The surface that the binder covers on this target, a DUF7480 domain-containing protein from Enterobacterales, is a face built mostly of beta strands and bordered by loops. Isoleucines and leucines lie among glycines and small polar residues, with charged side chains nearby. The binder is a 65-residue minibinder that lays two helices against this face.

Target sequence: MNRIILVGTLALLLAGCMHMNDPRPKNYAANITVVDNHVCVRVQPEGDERLAGVIIEEIGNANAILGKHFTDNEMPAVTAATCIPDDNYKFEDGKSYGVSVTLLSPDKRNKGLEPAARLFGVGFSVRNENGIIQVVPAR

Starting binder sequence: WRQRRRQQVRQQAEQRVQQAYRQYARQAQRQGMTFTERKQARLDFEWRVFQYYEQVEQQLRRWWW

Co-folded model of the target and the binder:
Amino acid sequence: MNRIILVGTLALLLAGCMHMNDPRPKNYAANITVVDNHVCVRVQPEGDERLAGVIIEEIGNANAILGKHFTDNEMPAVTAATCIPDDNYKFEDGKSYGVSVTLLSPDKRNKGLEPAARLFGVGFSVRNENGIIQVVPAR
Amino acid sequence: WRQRRRQQVRQQAEQRVQQAYRQYARQAQRQGMTFTERKQARLDFEWRVFQYYEQVEQQLRRWWW
């Protein structure tokens, strides 16, 4: 496992007080489909979970990363039936992507219950044949 | 003016996080990470970003009651 990535990004995040028990977050699988000719990532929220963050990255193109975070007053509601908002990210033919989603339960966070947040991930390739979008989940 | 200052602090945090996203992506690409390694690294990085924003909001609450 490459700790260099973790060390390089920690320089930004070391400004605060840290309760790093260094637990790896438990990972959940996000679902990837095509809905109305758009890439659609779905997750399975529990309880009062709302969307706290989204990362979309294009494999092999570091300049095409999108990251969004929502503060407590701005977290969108999510359901298993709706697509995670992607801010009109352009998914291109022949490219591969990874998407990560963070859900947060404000109730659990305020009560100090764990886990208050859950992380979901999915990787896939995109084909766009004559305007028809298809996704191929990654192995 | 307090709301303006809070917005400025949040905007600065967002700029730092956007730079971190790019650094993460460049480092992952430079190291030739496999797809599986990228999935785990991306999740770990998103967790750190989430914790960073939590710390920013806690500092704003402490400074302003």
């Amino acid at each position: 496992m490459n700790r260099i990535i973790l060390v390089g990004t920690l320089a930004l995040l070391l400004a605060g007080c840290m309760h790093m028990n260094d637990p790896r977050p438990k990972n959940y699988a996000a679902n990837i489909t095509v809905v109305d000719n758009h890439v659609c990532v779905r997750v399975q929220p529990e309880g009062d979970e709302r969307l706290a963050g989204v990362i979309i990255e294009e494999i092999g193109n570091a300049n095409a990363i999108l990251g969004k975070h929502f503060t407590d007053n701005e977290m969108p509601a999510v359901t298993a039936a709706t697509c995670i908002p992607d801010d009109n990210y352009k998914f291109e033919d022949g490219k591969s992507y990874g998407v990560s989603v963070t859900l947060l339960s404000p109730d659990k966070r305020n009560k100090g219950l764990e886990p208050a947040a859950r992380l979901f991930g999915v990787g896939f390739s995109v084909r766009n044949e004559n305007g028809i979008i298809q996704v191929v989940p990654a192995r | 003016w307090r709301q303006r200052r809070r917005q400025q602090v949040r905007q600065q945090a967002e700029q730092r996080v956007q730079q971190a996203y790019r650094q993460y992506a460049r480092q992952a690409q430079r190291q030739g990470m496999t797809f599986t390694e990228r999935k785990q690294a991306r999740l770990d990085f998103e967790w750190r970003v989430f914790q960073y924003y939590e710390q920013v909001e806690q500092q704003l609450r402490r400074w302003w009651w």

All structures and outcomes here come from a model's prediction and assessment of the interface, and none is confirmed by experiment. Each design is made from the best one so far, called the parent, and is compared with it.

Q: Does arginine in place of Tyr21, in the binder's first helix, weaken or strengthen predicted binding?

A: It strengthens it, and this design becomes the parent. Tyrosine rests against target Ile55, Ile65 and Gly67, while arginine concentrates on Gly67 and hydrogen-bonds to its backbone. Glycine leaves the backbone accessible, which may suit a long, flexible donor, although this bond need not be the whole explanation.

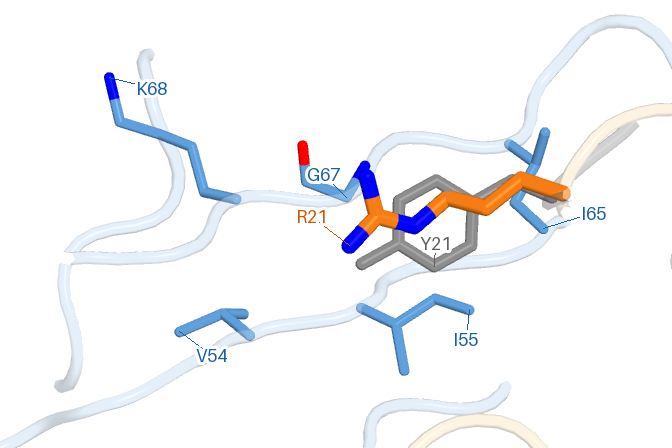
Arginine (orange) in place of Tyr21 (gray), with target Ile55, Ile65 and Gly67 in blue. Only one of the repeated predictions is pictured each time, with dashes for its possible hydrogen bonds; the description keeps to bonds found in a majority of the models.

Q: Would you call alanine in place of Arg16, tyrosine in place of Glu37, serine in place of Asp44 and aspartate in place of Glu54 a gain or a loss?

A: Seemingly a large loss, with no reliable complex predicted. The parent's second helix has salt bridges from Asp44 to target Arg24 and from Glu54 to target Arg109. Serine removes the charge and aspartate shortens the reach, so both bridges may suffer, but the blame cannot be assigned to any one change.

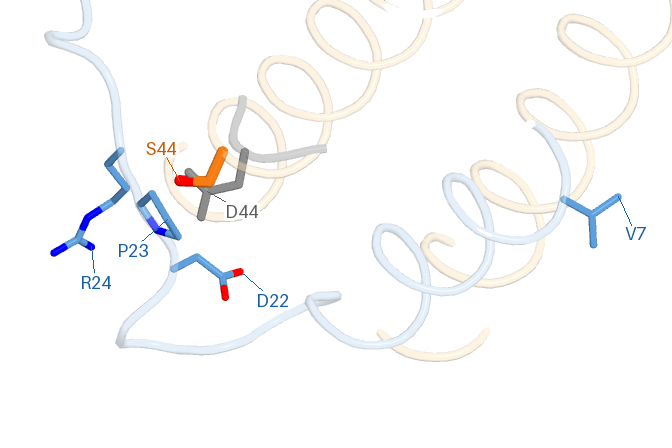
Serine in place of Asp44, with target Asp22, Pro23 and Arg24.

Q: In the model, does aspartate in place of Gln29 tighten or loosen the complex?

A: It tightens the modelled complex, and Asp29 is carried forward. From the first helix, glutamine hydrogen-bonds to the backbone of target Gly60 and Ala62. Aspartate bonds to Gly60 and Asn61 instead, and its short carboxylate plausibly fits the backbone amides of this loop better.

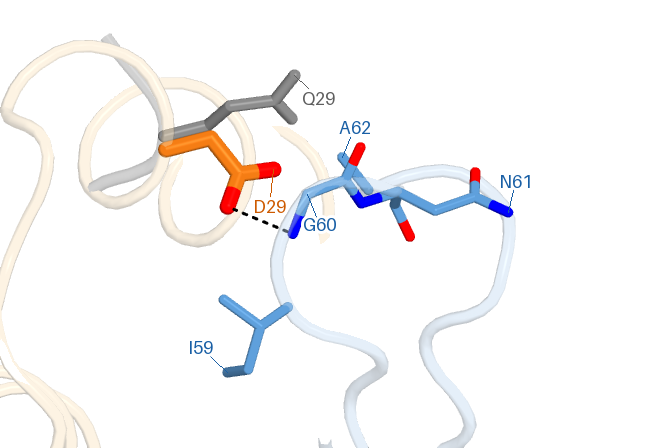
Aspartate in place of Gln29, with target Gly60, Asn61 and Ala62.

Q: Do serine in place of Arg10, leucine in place of Asp29, glutamate in place of Gln40 and proline in place of Trp47 weaken or strengthen predicted binding?

A: They weaken it greatly, and the model cannot place the binder with confidence. Leucine cannot make Asp29's side-chain hydrogen bonds to the target loop. Proline removes the ring that covers target Pro25 and Leu119, and it tends to break helices. Both are reasonable suspects, though neither is tested alone.

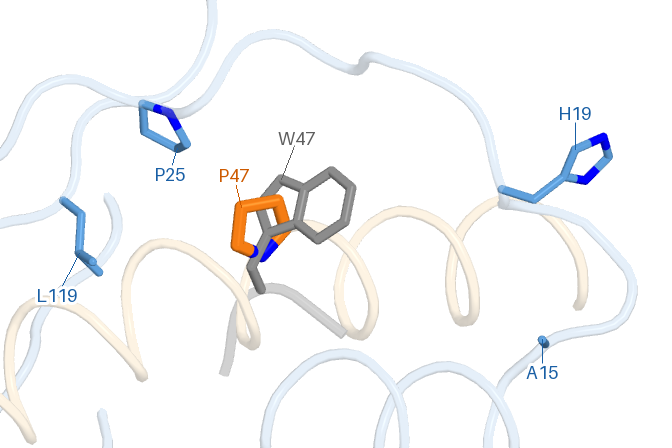
Proline in place of Trp47, with target Pro25 and Leu119.

Q: Is glutamine in place of Glu46 a gain or a loss for binding, in your view?

A: Seemingly neither; the prediction is a wash, and the parent stays. Glutamate, in the second helix, touches target Ile55. Glutamine adds packing against target Ser100, Val101 and Leu119, and hydrogen bonds to Ser100 and Thr102. Contacts lost elsewhere, including that of binder Arg21 with target Ile55, may offset these additions.

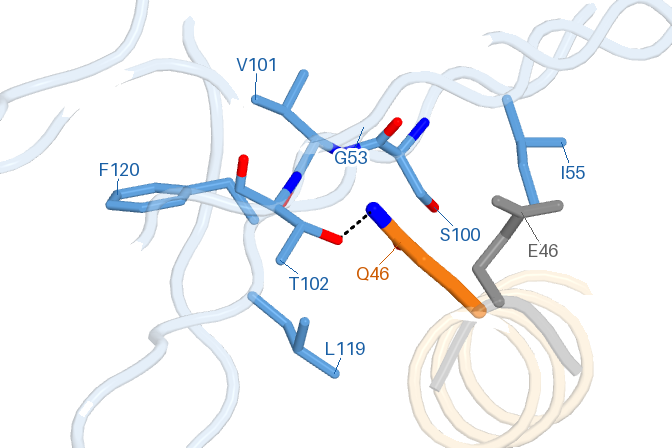
Glutamine in place of Glu46, with target Ile55, Ser100 and Thr102.

Q: Does tyrosine in place of Arg21, restoring the starting residue, tighten or loosen the modelled complex?

A: It loosens the modelled complex considerably. In this setting both side chains lie against target Ile55, Ile65 and Gly67, so the local contacts do not explain the gap. The reversal does support the preference for arginine here.

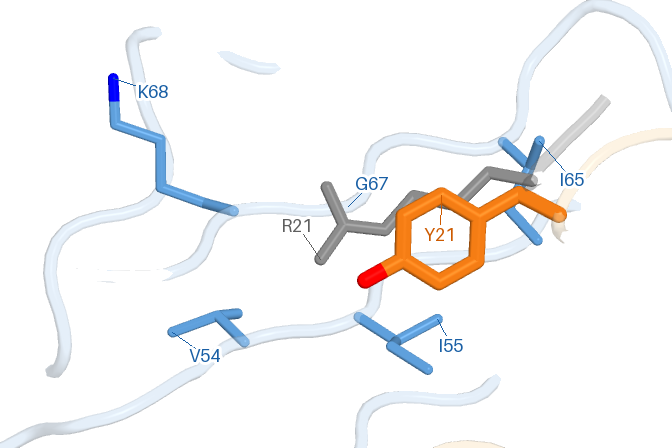
Tyrosine in place of Arg21, with target Ile55, Ile65 and Gly67.

Q: Does leucine in place of Arg42, in the second helix, weaken or strengthen binding?

A: Neither; predicted binding is steady, and Arg42 stays. Arginine forms a salt bridge with target Glu57 and hydrogen bonds to Ser100 and the backbone of Val99 and Val122. Leucine gives these up but still sits against target Ile55, Glu57, Gly98, Val99 and Ser100. Much of arginine's value here may therefore lie in its hydrocarbon stem.

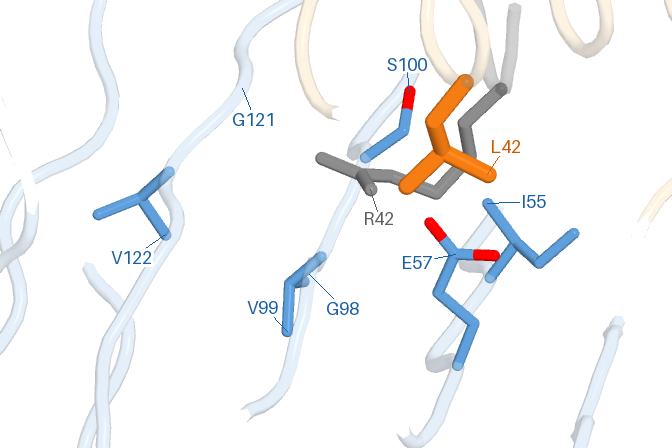
Leucine in place of Arg42, with target Ile55, Glu57 and Ser100.

Q: Would you judge glutamine in place of Leu43 a gain or a loss?

A: Apparently neither in the prediction, so the parent is kept. Leucine reaches from the second helix to target Pro25, Asn27 and Leu119, whereas glutamine keeps only Asn27. Those hydrophobic contacts seem dispensable, perhaps because binder Trp47 also covers the same proline and leucine.

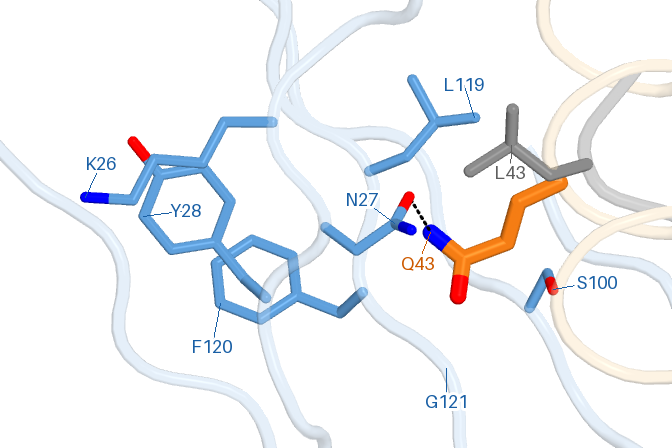
Glutamine in place of Leu43, with target Asn27 and Leu119.

Q: In the model, do tyrosine in place of Thr36, histidine in place of Arg38, arginine in place of Gln40 and histidine in place of Trp47 tighten or loosen the complex?

A: They loosen the modelled complex sharply, and the binder shifts. His38 makes a hydrogen bond to target Glu57 where the parent has a salt bridge, and Arg40 brings positive charge close to target Arg24. His47 still meets target Pro25 and Leu119, but with a smaller ring. Any of these second-helix changes could contribute.

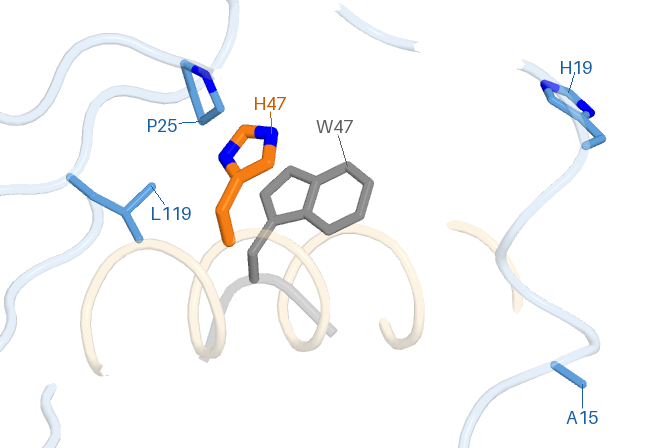
Histidine in place of Trp47, with target Pro25 and Leu119.

Q: Does glutamine in place of Tyr53 weaken or strengthen predicted binding?

A: It weakens it greatly. Both residues touch target His69 from the second helix, but an aromatic ring probably offers histidine a broader, firmer surface. The effect also spreads to the first helix, where Arg21 loses target Gly67 and Tyr24 loses target Glu57.

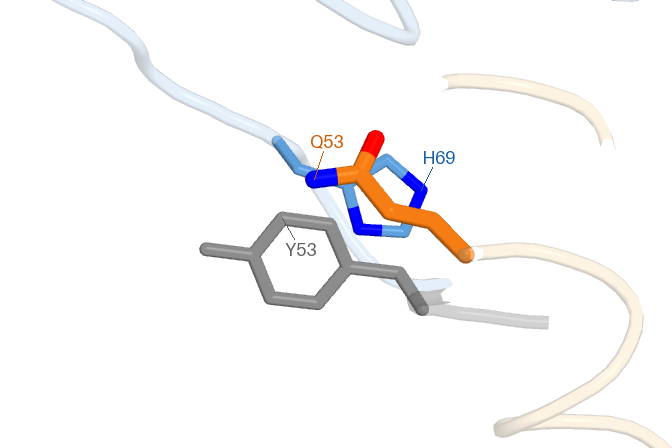
Glutamine in place of Tyr53, with target His69.

Q: Taken together, are methionine in place of Arg22, lysine in place of Arg26, glutamate in place of Gln40 and methionine in place of Arg42 a gain or a loss?

A: Seemingly a wash for predicted binding, and none is kept. Met22 settles against target Ala62 and Asn63, Lys26 retains the Ala62 contact, and Glu40 gains a salt bridge with target Arg24. Met42 loses arginine's polar bonds but still covers target Gly98, Val99 and Ser100, as leucine does. Gains and losses may be cancelling.

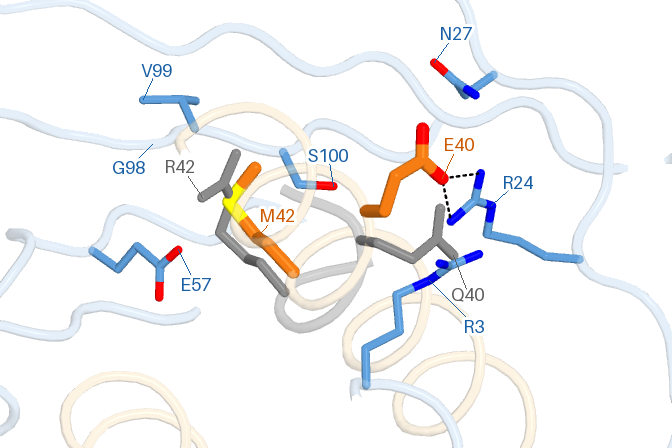
Methionine in place of Arg42 and glutamate in place of Gln40, with target Arg24, Glu57 and Ser100.

Q: Does histidine in place of Arg42 tighten or loosen the computed complex?

A: It loosens the computed complex a great deal. Of arginine's contacts, histidine keeps only the hydrogen bond to target Ser100, and the binder moves. Since leucine and methionine are tolerated, lost charge is an unlikely explanation. More probably, the rigid polar ring cannot lie along these strands as an aliphatic chain can.

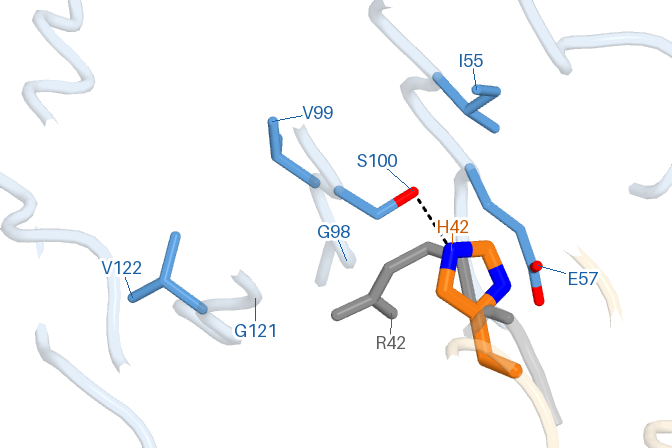
Histidine in place of Arg42, with target Glu57, Gly98, Val99 and Ser100.

Q: Does alanine in place of Gln31 weaken or strengthen binding?

A: Neither; predicted binding holds steady, and the parent stands. This first-helix position makes no consistent contact with the target before or after, so trimming the side chain presumably costs the interface little.

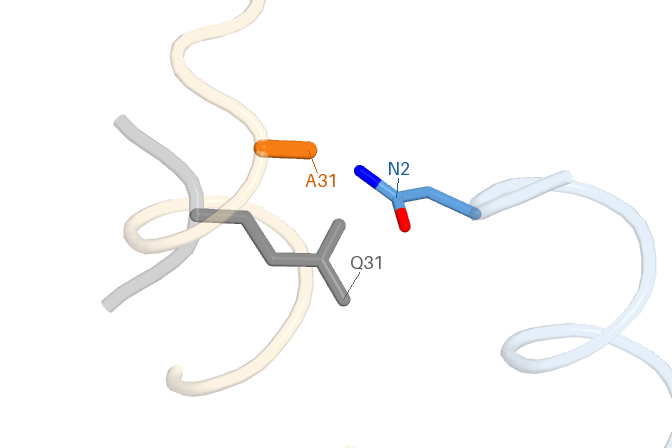
Alanine in place of Gln31, with target Asn2.

Q: What would you say of aspartate in place of Glu14, glutamate in place of Lys39, glutamine in place of Leu43 and glutamine in place of Glu46: gain or loss?

A: Seemingly a gain in predicted binding, and all four pass into the new parent. Gln43 gives up leucine's contacts with target Pro25 and Leu119 but hydrogen-bonds to Ser100, while Gln46 touches that serine as well as target Ile55. Glu39 only grazes target Gly121, where lysine rests in the old parent, and position 14 remains without steady contact.

The binder also shifts, letting its Arg10 and Gln18 bond to the backbone of target His69 and Ile65, respectively. Each glutamine is neutral alone, so the benefit may come from their pairing, from the other changes, or from both.

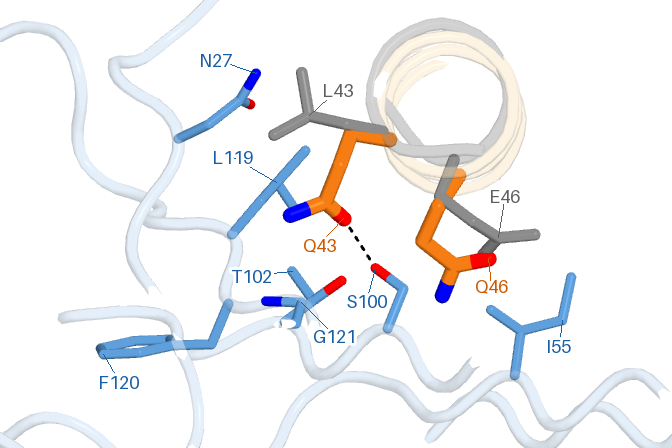
Glutamines in place of Leu43 and Glu46, with target Asn27, Ile55 and Ser100.

Q: In the model, does histidine in place of Arg21 tighten or loosen the complex?

A: It loosens the modelled complex severely. Histidine still meets target Ile55, Ile65 and Gly67, but the binder moves and its Gln43 loses the bond to target Ser100. With tyrosine also faring poorly, arginine's reach, flexibility or charge may matter more than which residues it touches.

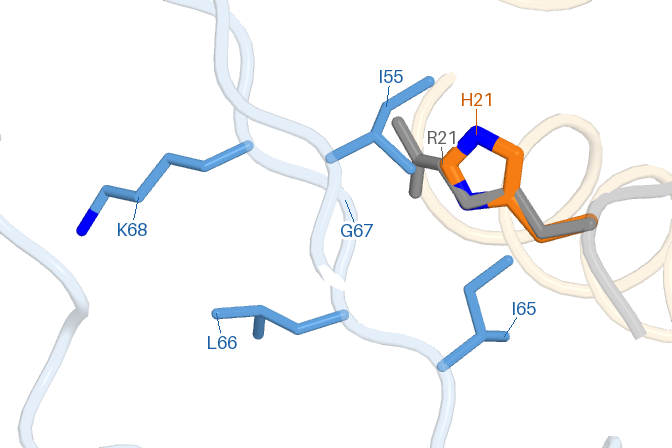
Histidine in place of Arg21, with target Ile55, Ile65 and Gly67.

Q: Do aspartate in place of Arg38, aspartate in place of Glu39, methionine in place of Gln43 and leucine in place of Phe50 weaken or strengthen predicted binding?

A: They weaken it greatly, leaving no dependable structure to inspect. Judging from the parent, Asp38 would face target Glu57 with a like charge instead of a salt bridge. Met43 would forfeit the bond to target Ser100, and Leu50 would offer less surface to target Thr102, Leu104 and Ala117. Their separate costs are unknown.

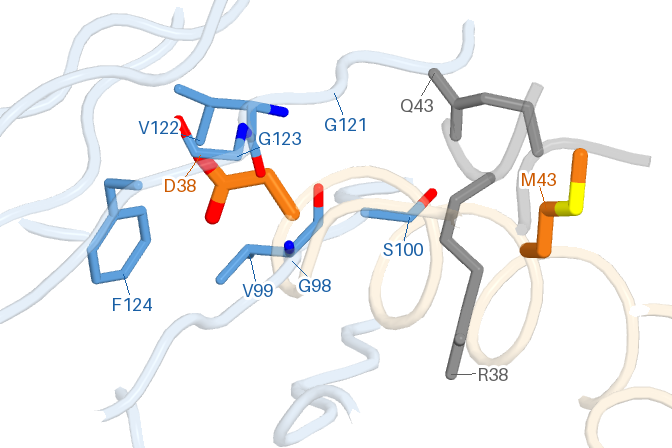
Methionine in place of Gln43 and aspartate in place of Arg38, laid onto the parent's pose, with target Gly98, Ser100 and Gly121.

Q: Is glutamine in place of Glu37 a gain or a loss, do you think?

A: Seemingly neither; the prediction is level, and Glu37 remains. The binder shifts, but neither side chain holds a lasting contact with the target, which suggests that this second-helix charge matters little to the interface.

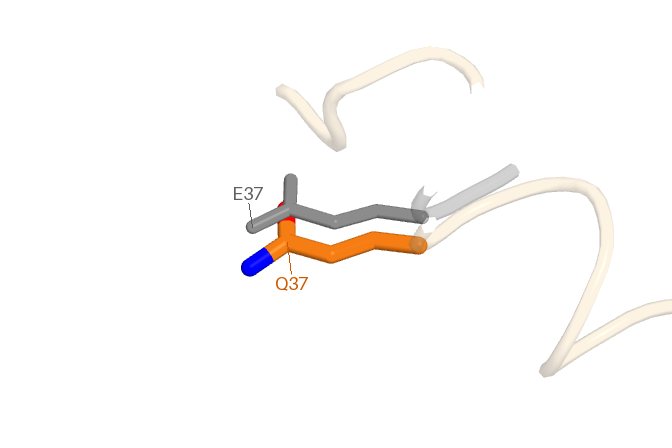
Glutamine in place of Glu37, with no target residue near enough to draw.

Q: Does phenylalanine in place of Asp29 tighten or loosen the modelled complex?

A: It loosens the modelled complex. The ring still touches target Gly60 but cannot hydrogen-bond to its backbone. The binder moves, and its Arg10 and Gln18 lose their bonds to the target backbone too. This loop appears to favor a small polar partner over hydrophobic bulk.

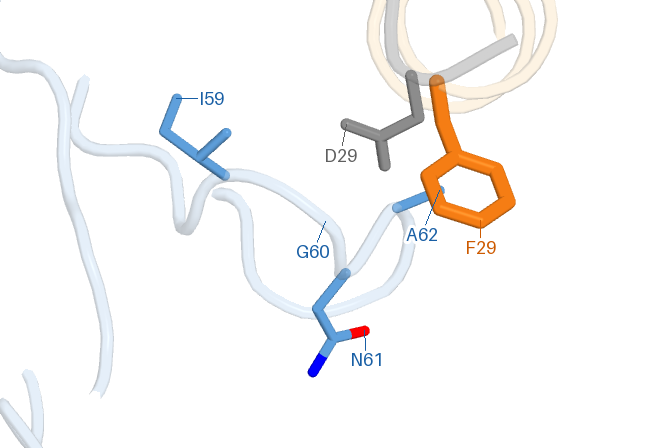
Phenylalanine in place of Asp29, with target Gly60, Asn61 and Ala62.

Q: Do asparagine in place of Asp29, aspartate in place of Glu39, asparagine in place of Gln51 and lysine in place of Gln55 weaken or strengthen binding?

A: Neither; predicted binding is steady, and the parent is retained. Asn29 preserves the backbone bond to target Gly60, hinting that size and hydrogen bonding count for more than charge there. Asp39 gains a backbone bond to target Val122, while binder Gln43 loses its bond to target Ser100. Binder positions 51 and 55 give up only glancing contacts.

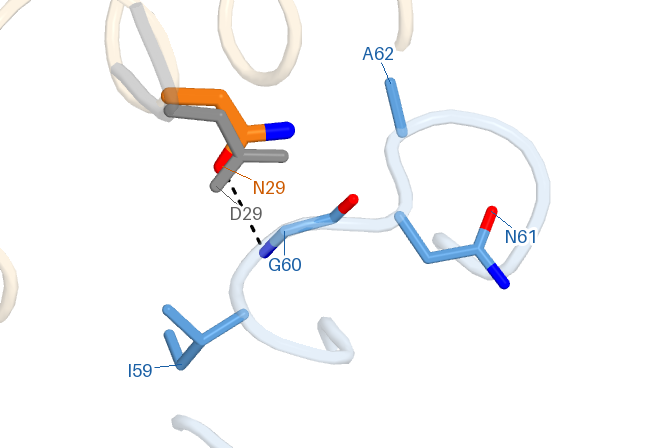
Asparagine in place of Asp29, with target Gly60, Asn61 and Ala62.

The best design overall carries Asp14, Arg21, Asp29, Glu39, Gln43 and Gln46, and it is predicted to bind far better than the starting design, with a confidently modelled interface.

Final binder sequence: WRQRRRQQVRQQADQRVQQARRQYARQADRQGMTFTEREQARQDFQWRVFQYYEQVEQQLRRWWW

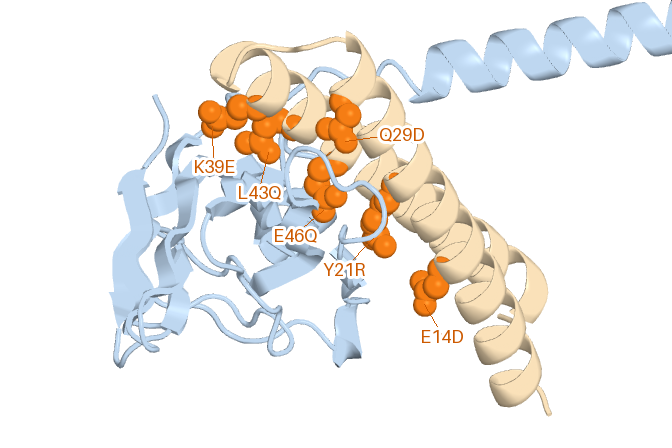
The whole final complex, with the target in pale blue, the binder in pale orange and side chains that differ from the start as orange spheres.

So what does this target want from a binder? On the first helix, the predictions favor arginine at position 21, over target Ile55, Ile65 and Gly67. They also favor a short hydrogen-bonding residue at position 29, against the backbone of target Gly60, with aspartate the best supported.

On the second helix, they favor an aliphatic stretch at position 42, supplied by arginine, leucine or methionine, and tyrosine at position 53 beside target His69. Glutamines at 43 and 46 fit around target Ser100, though they appear in a gain only as part of a group. The best design also keeps Arg38 paired with target Glu57, Glu54 with target Arg109, Trp47 over target Pro25 and Leu119, and Phe50 over target Leu104. The case for these is less direct, since they are replaced only alongside other changes.

The predictions argue against tyrosine or histidine at binder position 21, phenylalanine at 29, histidine at 42 and glutamine at 53. More tentatively, they discourage proline within the second helix and like charges facing target Arg24 or Glu57.